# Editing a nanobody against a helix-turn-helix transcriptional regulator

The target was a helix-turn-helix transcriptional regulator from Bacteroidota, or possibly one domain of it.

Target sequence: MKPPFLRRLLYFRRTLTRRLSQNGLTFRDLVKRIQEEVSKDLLKNSARSVAEIAFETGFSEQSAFSRAFKNWTNQSPLEFRKIR

Starting nanobody, numbered sequentially along the chain: QVQLQESGGGLVQAGGSLRLSCAASGSNIRFYIVGWYRQAPGKQREFVAISFLDLTEYAGSVKGRFTISRDNAKNTVYLQMNSLEPEDTAVYYCNVALFNREYWGQGTQVTVSA

Predicted starting complex, target first:
Amino acid sequence: MKPPFLRRLLYFRRTLTRRLSQNGLTFRDLVKRIQEEVSKDLLKNSARSVAEIAFETGFSEQSAFSRAFKNWTNQSPLEFRKIR
Amino acid sequence: QVQLQESGGGLVQAGGSLRLSCAASGSNIRFYIVGWYRQAPGKQREFVAISFLDLTEYAGSVKGRFTISRDNAKNTVYLQMNSLEPEDTAVYYCNVALFNREYWGQGTQVTVSA
Repeated sequence: MKPPFLRRLLYFRRTLTRRLSQNGLTFRDLVKRIQEEVSKDLLKNSARSVAEIAFETGFSEQSAFSRAFKNWTNQSPLEFRKIR
Repeated sequence: QVQLQESGGGLVQAGGSLRLSCAASGSNIRFYIVGWYRQAPGKQREFVAISFLDLTEYAGSVKGRFTISRDNAKNTVYLQMNSLEPEDTAVYYCNVALFNREYWGQGTQVTVSA
């Protein structure tokens, strides 16, 4: 069974495929950008734990989220949260 | 932990208009896929309208009459319903989804009289 988000994205599949191709991006690139933006927002603007943020952004484990976040931003989630 | 509160339903004559609101709390829904669904008595819940970023799609039966929109500053999703018909009578549900998370509101009743 597909995740709820993916089921909903099918409504836009043709348009998204066209726009992503025109910009040289894959669907996975879009997902990563959304994960990065949501996690940054939650780290700065909420008191949610790193584990909660990992789960909210679609990771099954905090460690996988922390590795991805460091890859995206060159900072750990906690480092990012502390810097104002 | 997103909570959704629909409002704006009611009784309206055919040809009339209503604007539904869905206020979200607990998380910023800017990157969520947001949508409206409806369920008439004795029928399955059906898709009405959906929005993701600058994209929108509508069920054929409401296209041109209904408009989904959102106000990110208020963390709220809207459904403007014009030219209402009795067959639009249903409970309307707000839905938001992001990754493995999906949330539904409790619904708001829309009744369109002939």

All structures and binding effects described here were computed, not measured.

## CDR2 and the target helix around Phe12

The first mutant made the edit L55D in the starting design, which served as the reference. Grafting it on loosened the predicted grip. Binder Leu55 had rested against target Phe12, Thr15 and Leu16. Aspartate gave up Leu16 and paired with target Arg19, while binder Asp54 lost its own salt bridge to that arginine. The edit probably sacrificed nonpolar surface merely to relocate a charge pair.

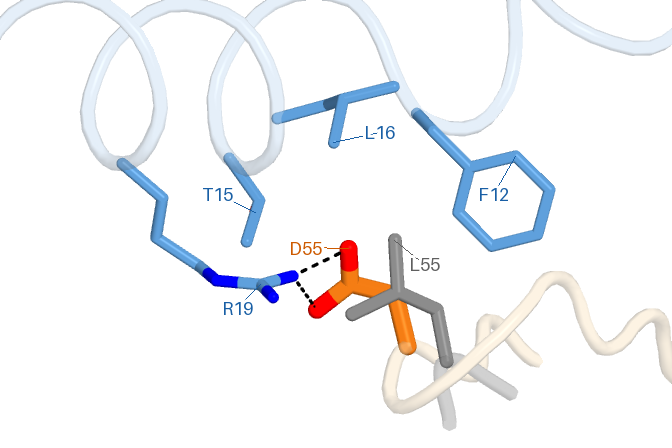
L55D, with the old side chain in gray, the new one in orange, and target Phe12, Thr15, Leu16 and Arg19 in blue. Each close-up shows one of several predicted models, with close polar atoms joined by dashes; the description keeps to bonds found in a majority of the models.

With E57S, computed affinity stayed at about the level of the reference. Serine touched target Phe12 as binder Glu57 had, suggesting that the negative charge added little here. Matching the reference did not displace it, so Glu57 stayed.

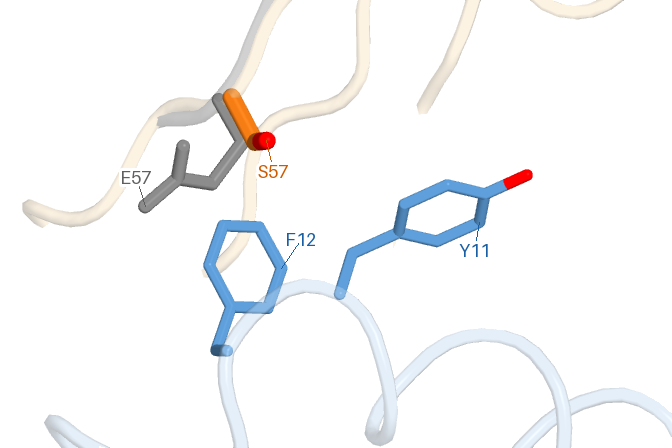
E57S beside target Tyr11 and Phe12.

## Contacts across CDR1, CDR2 and CDR3

The binder bearing S27Y, in CDR1, was predicted to stick about as well as the reference. Binder Ser27 had only grazed target Leu42 and Arg48, whereas tyrosine lay against target Arg48 and Glu56 and hydrogen-bonded to both. Binder Phe31 meanwhile lost touch with target Ile34, which may have offset the gain. The edit was set aside.

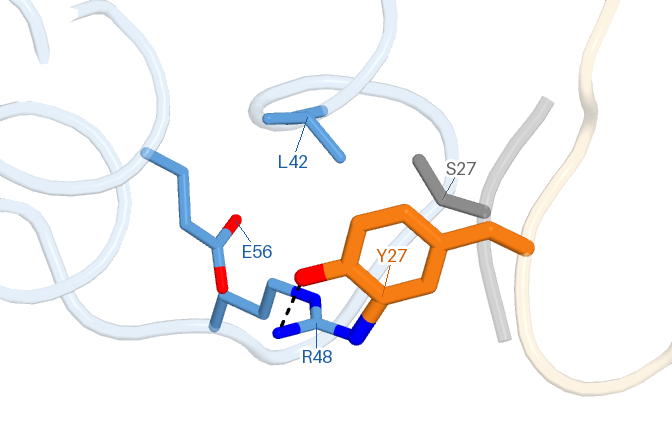
S27Y with target Leu42, Arg48 and Glu56.

Introducing F99N into CDR3 weakened the modelled hold on the target. Asparagine preserved the main-chain hydrogen bond to target Phe5 and added a bond to the backbone of target Glu56, but lost the ring's contacts with target Ile34 and Gln35. A small polar group apparently could not replace that packing, and the binder kept Phe99.

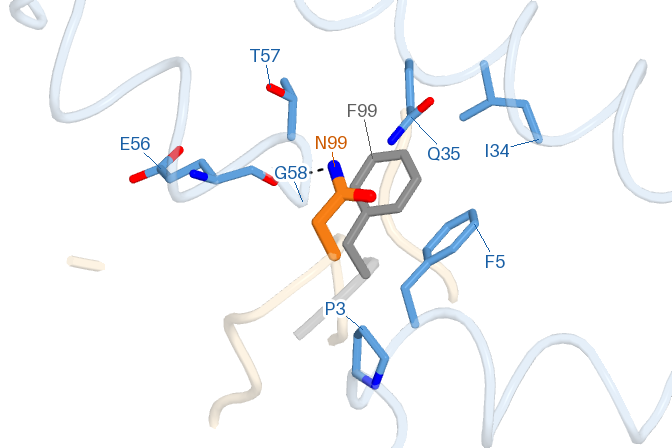
F99N among target Phe5, Ile34, Gln35, Glu56, Thr57 and Gly58.

For E57I, in CDR2, predicted affinity fell below that of the reference. Isoleucine reached target Tyr11 in addition to Phe12, but binder Phe47 lost Tyr11 and binder Ile50 lost target Arg8. Since serine had been tolerated, the likelier cause was a branched side chain disturbing its neighbours, rather than the missing charge.

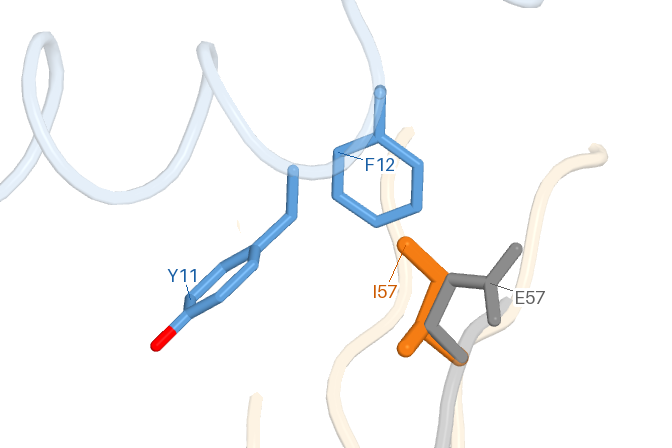
E57I next to target Tyr11 and Phe12.

The mutant carrying I50V was expected to bind about as well as the reference. The shorter CDR2 side chain retained target Tyr11 and Phe12 but no longer reached target Arg8, while binder Glu57 picked up Tyr11. The extra carbon of Ile50 seemed dispensable, although removing it offered no advantage, and the reference stood.

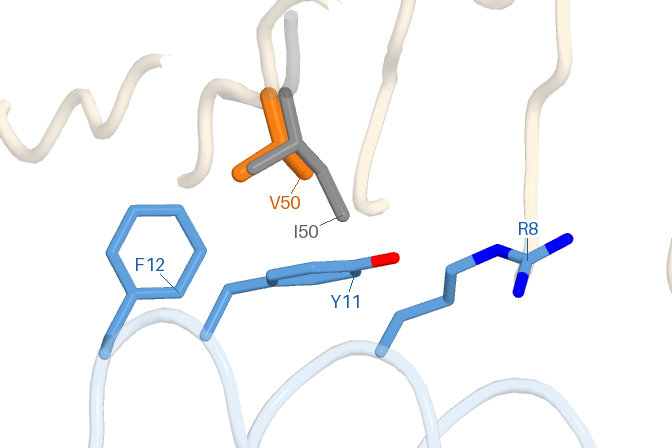
I50V with target Arg8, Tyr11 and Phe12.

Grafting F31Y onto the reference left its computed grip essentially unchanged, and the edit was not kept. Binder Phe31, in CDR1, had lain across target Ile34, Glu37 and Val38, of which tyrosine retained only Val38. The contacts did not explain why this loss cost so little.

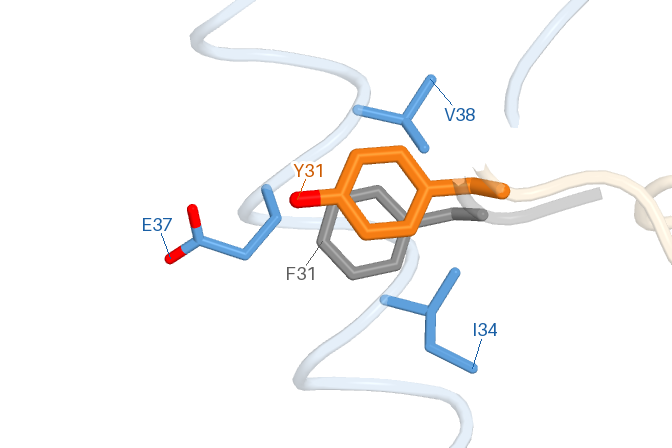
F31Y beside target Ile34, Glu37 and Val38.

Under S27H, modelled affinity was roughly retained. Histidine settled against target Leu42, which serine had scarcely reached, but the backbone of binder Gly26 lost its hydrogen bond to target Arg48. As with tyrosine here, a larger side chain seemed to trade one interaction for another, and the binder kept Ser27.

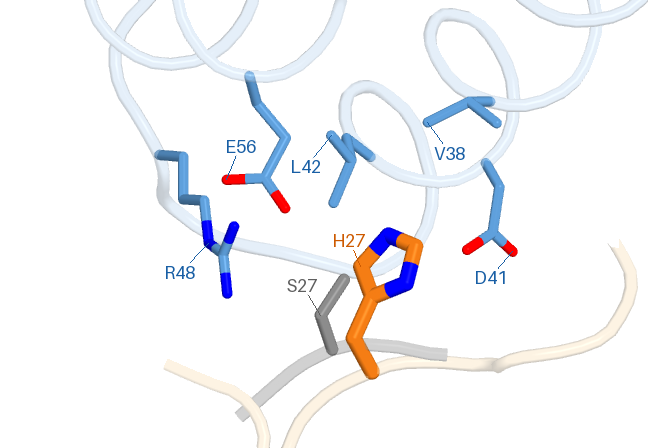
S27H with target Val38, Asp41, Leu42, Arg48 and Glu56.

The binder bearing N100P, in CDR3, was predicted to hold the target about as well as the reference. Binder Asn100 had brushed target Pro3, Pro4 and Gly58. Proline sat more firmly on Gly58, and neighbouring Phe99 gained packing against target Phe5 and Val31. The loop appeared to tolerate a more rigid residue without profiting from it, and the edit was not adopted.

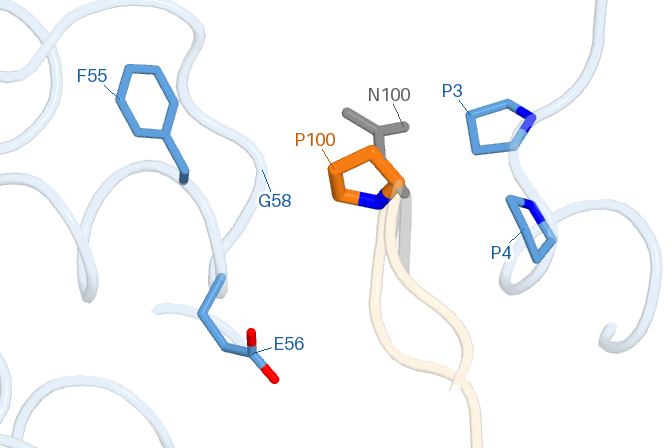
N100P near target Pro3, Pro4, Phe55, Glu56 and Gly58.

## The target surface from Ile34 to Glu56

Placing F31L in the reference tightened its predicted grip, and this mutant became the new reference. Leucine met the same target residues as phenylalanine: Ile34, Glu37 and Val38. Elsewhere, binder Phe99 gained packing against target Phe5 and Val31, and binder Glu57 against target Tyr11. Those gains had also appeared in neutral mutants, so a better fit of leucine against the helix was a plausible, though unproven, explanation.

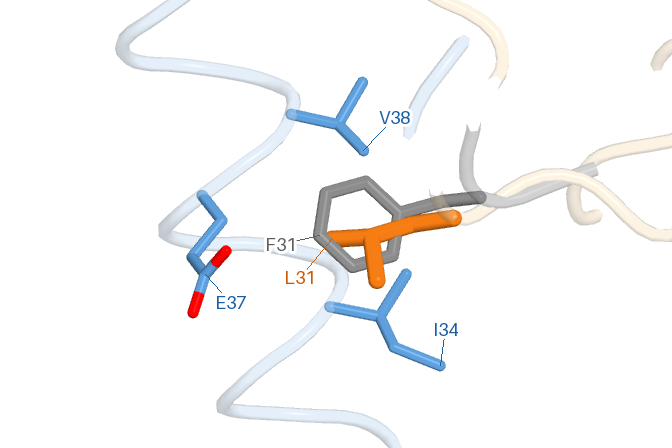
F31L against target Ile34, Glu37 and Val38.

With R101Y, in CDR3, computed affinity diminished relative to the new reference. In that reference, binder Arg101 formed a salt bridge with target Glu56. Tyrosine lay against target Phe55 and Glu56 without the charge pair, while binder Tyr32 lost its hydrogen bond to Glu56 and binder Phe99 lost target Val31. The bulky ring may have unsettled the surrounding loops.

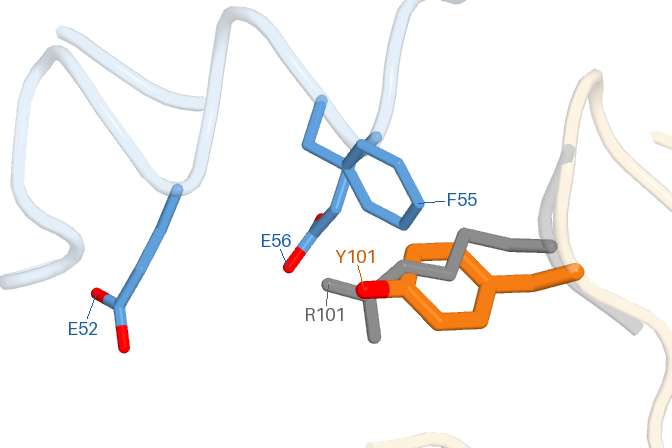
R101Y with target Glu52, Phe55 and Glu56.

The mutant carrying Y32S, in CDR1, was expected to stick about as well as the reference. Serine gave up the hydrogen bond to target Glu56 and found no lasting contact of its own. That bond therefore seemed inessential by itself, although the reference kept Tyr32.

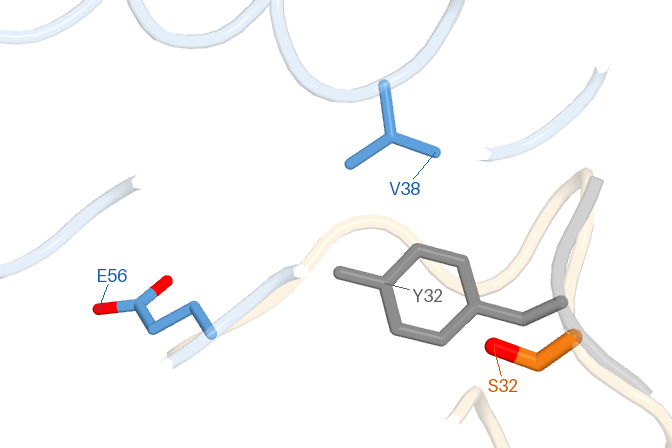
Y32S near target Val38 and Glu56.

Grafting L31V onto the reference greatly loosened its modelled grip. Valine touched target Ile34 but fell short of Glu37 and Val38. Binder Tyr32 and Tyr103 also lost their hydrogen bonds to target Glu56, and binder Phe99 lost target Val31. Because tyrosine at position 31 had shed contacts harmlessly, the penalty probably reflected valine's short, β-branched shape and its effect on neighbouring residues.

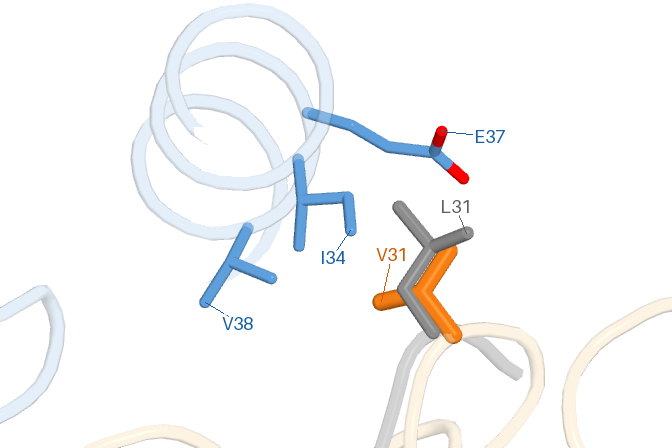
L31V beside target Ile34, Glu37 and Val38.

For Y32R, predicted affinity dropped below that of the reference. Arginine lost tyrosine's bond to target Glu56 and only skimmed target Val38 and Leu42. Although hydrogen bonds formed elsewhere, Glu56 also lost its salt bridge with binder Arg101 and its bond with binder Tyr103. Given that serine was tolerated, the long cationic side chain probably disrupted this polar cluster.

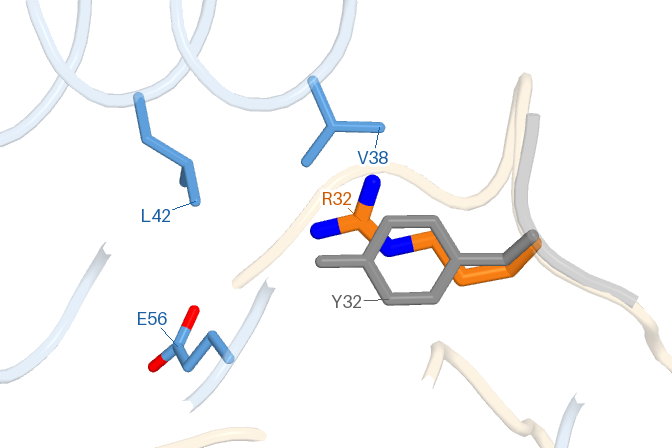
Y32R with target Val38, Leu42 and Glu56.

The binder bearing R101Q was computed to stick less well than the reference. Glutamine stayed against target Glu56 but exchanged the salt bridge for a hydrogen bond to its backbone, and binder Tyr32 and Tyr103 both lost their bonds to that glutamate. The new interaction apparently did not repay these losses.

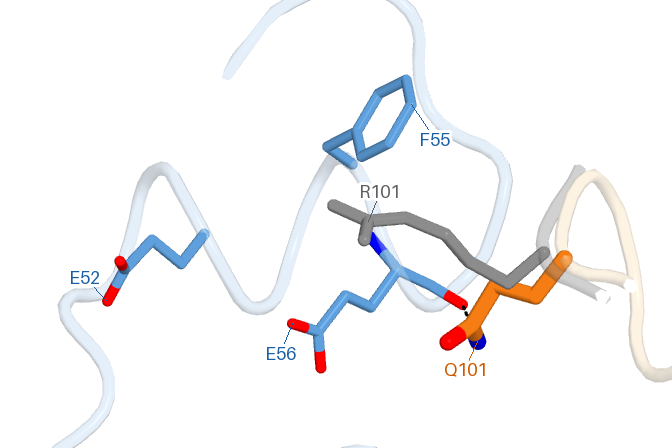
R101Q near target Glu52, Phe55 and Glu56.

Adding R101V to the reference strengthened its predicted grip, and the edit was carried forward. Valine gave up the salt bridge but nestled against target Phe55 and Glu56, and binder Asn100 gained a hydrogen bond to the Phe55 backbone. Unlike tyrosine and glutamine, it left the neighbouring bonds to Glu56 intact. A compact nonpolar side chain seemed able to cover this patch without disturbing its surroundings.

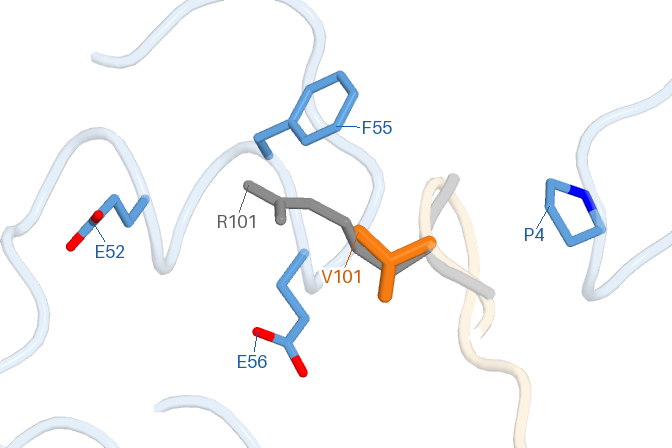
R101V with target Pro4, Glu52, Phe55 and Glu56.

## The whole interface

The best design combined F31L and R101V. It was predicted to bind far better than the starting nanobody, and its interface was modelled with confidence.

Final sequence: QVQLQESGGGLVQAGGSLRLSCAASGSNIRLYIVGWYRQAPGKQREFVAISFLDLTEYAGSVKGRFTISRDNAKNTVYLQMNSLEPEDTAVYYCNVALFNVEYWGQGTQVTVSA

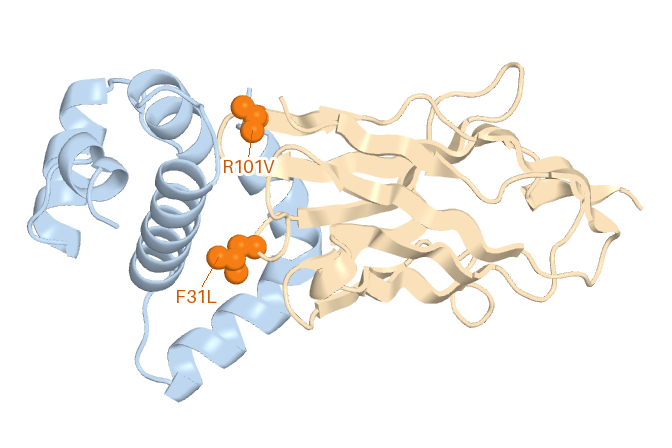
The final complex, with the target in pale blue, the binder in pale orange, and the F31L and R101V side chains as orange spheres.

The predictions favored a broad nonpolar interface edged with charge pairs. Binder Ile33, Phe47, Ile50, Phe52 and Leu55 covered the target helix bearing Phe5, Leu9, Tyr11 and Phe12. Binder Asp54 paired with target Arg19, and binder Glu102 with target Arg7 and Arg8, although neither acidic residue was edited.

The clearest preferences in the binder were for leucine at 31 against target Ile34, Glu37 and Val38, and for compact valine at 101 against target Phe55 and Glu56. Phenylalanine at 99 and leucine at 55 each outperformed a polar replacement. Positions 27, 32, 50, 57 and 100 accepted some changes without benefit.

The models disfavored valine at 31 most strongly, and also arginine at 32, isoleucine at 57, and tyrosine or glutamine at 101. Overall, they favored nonpolar side chains that fitted their sites and preserved neighbouring interactions, while a new hydrogen bond or salt bridge was no guarantee of better predicted binding.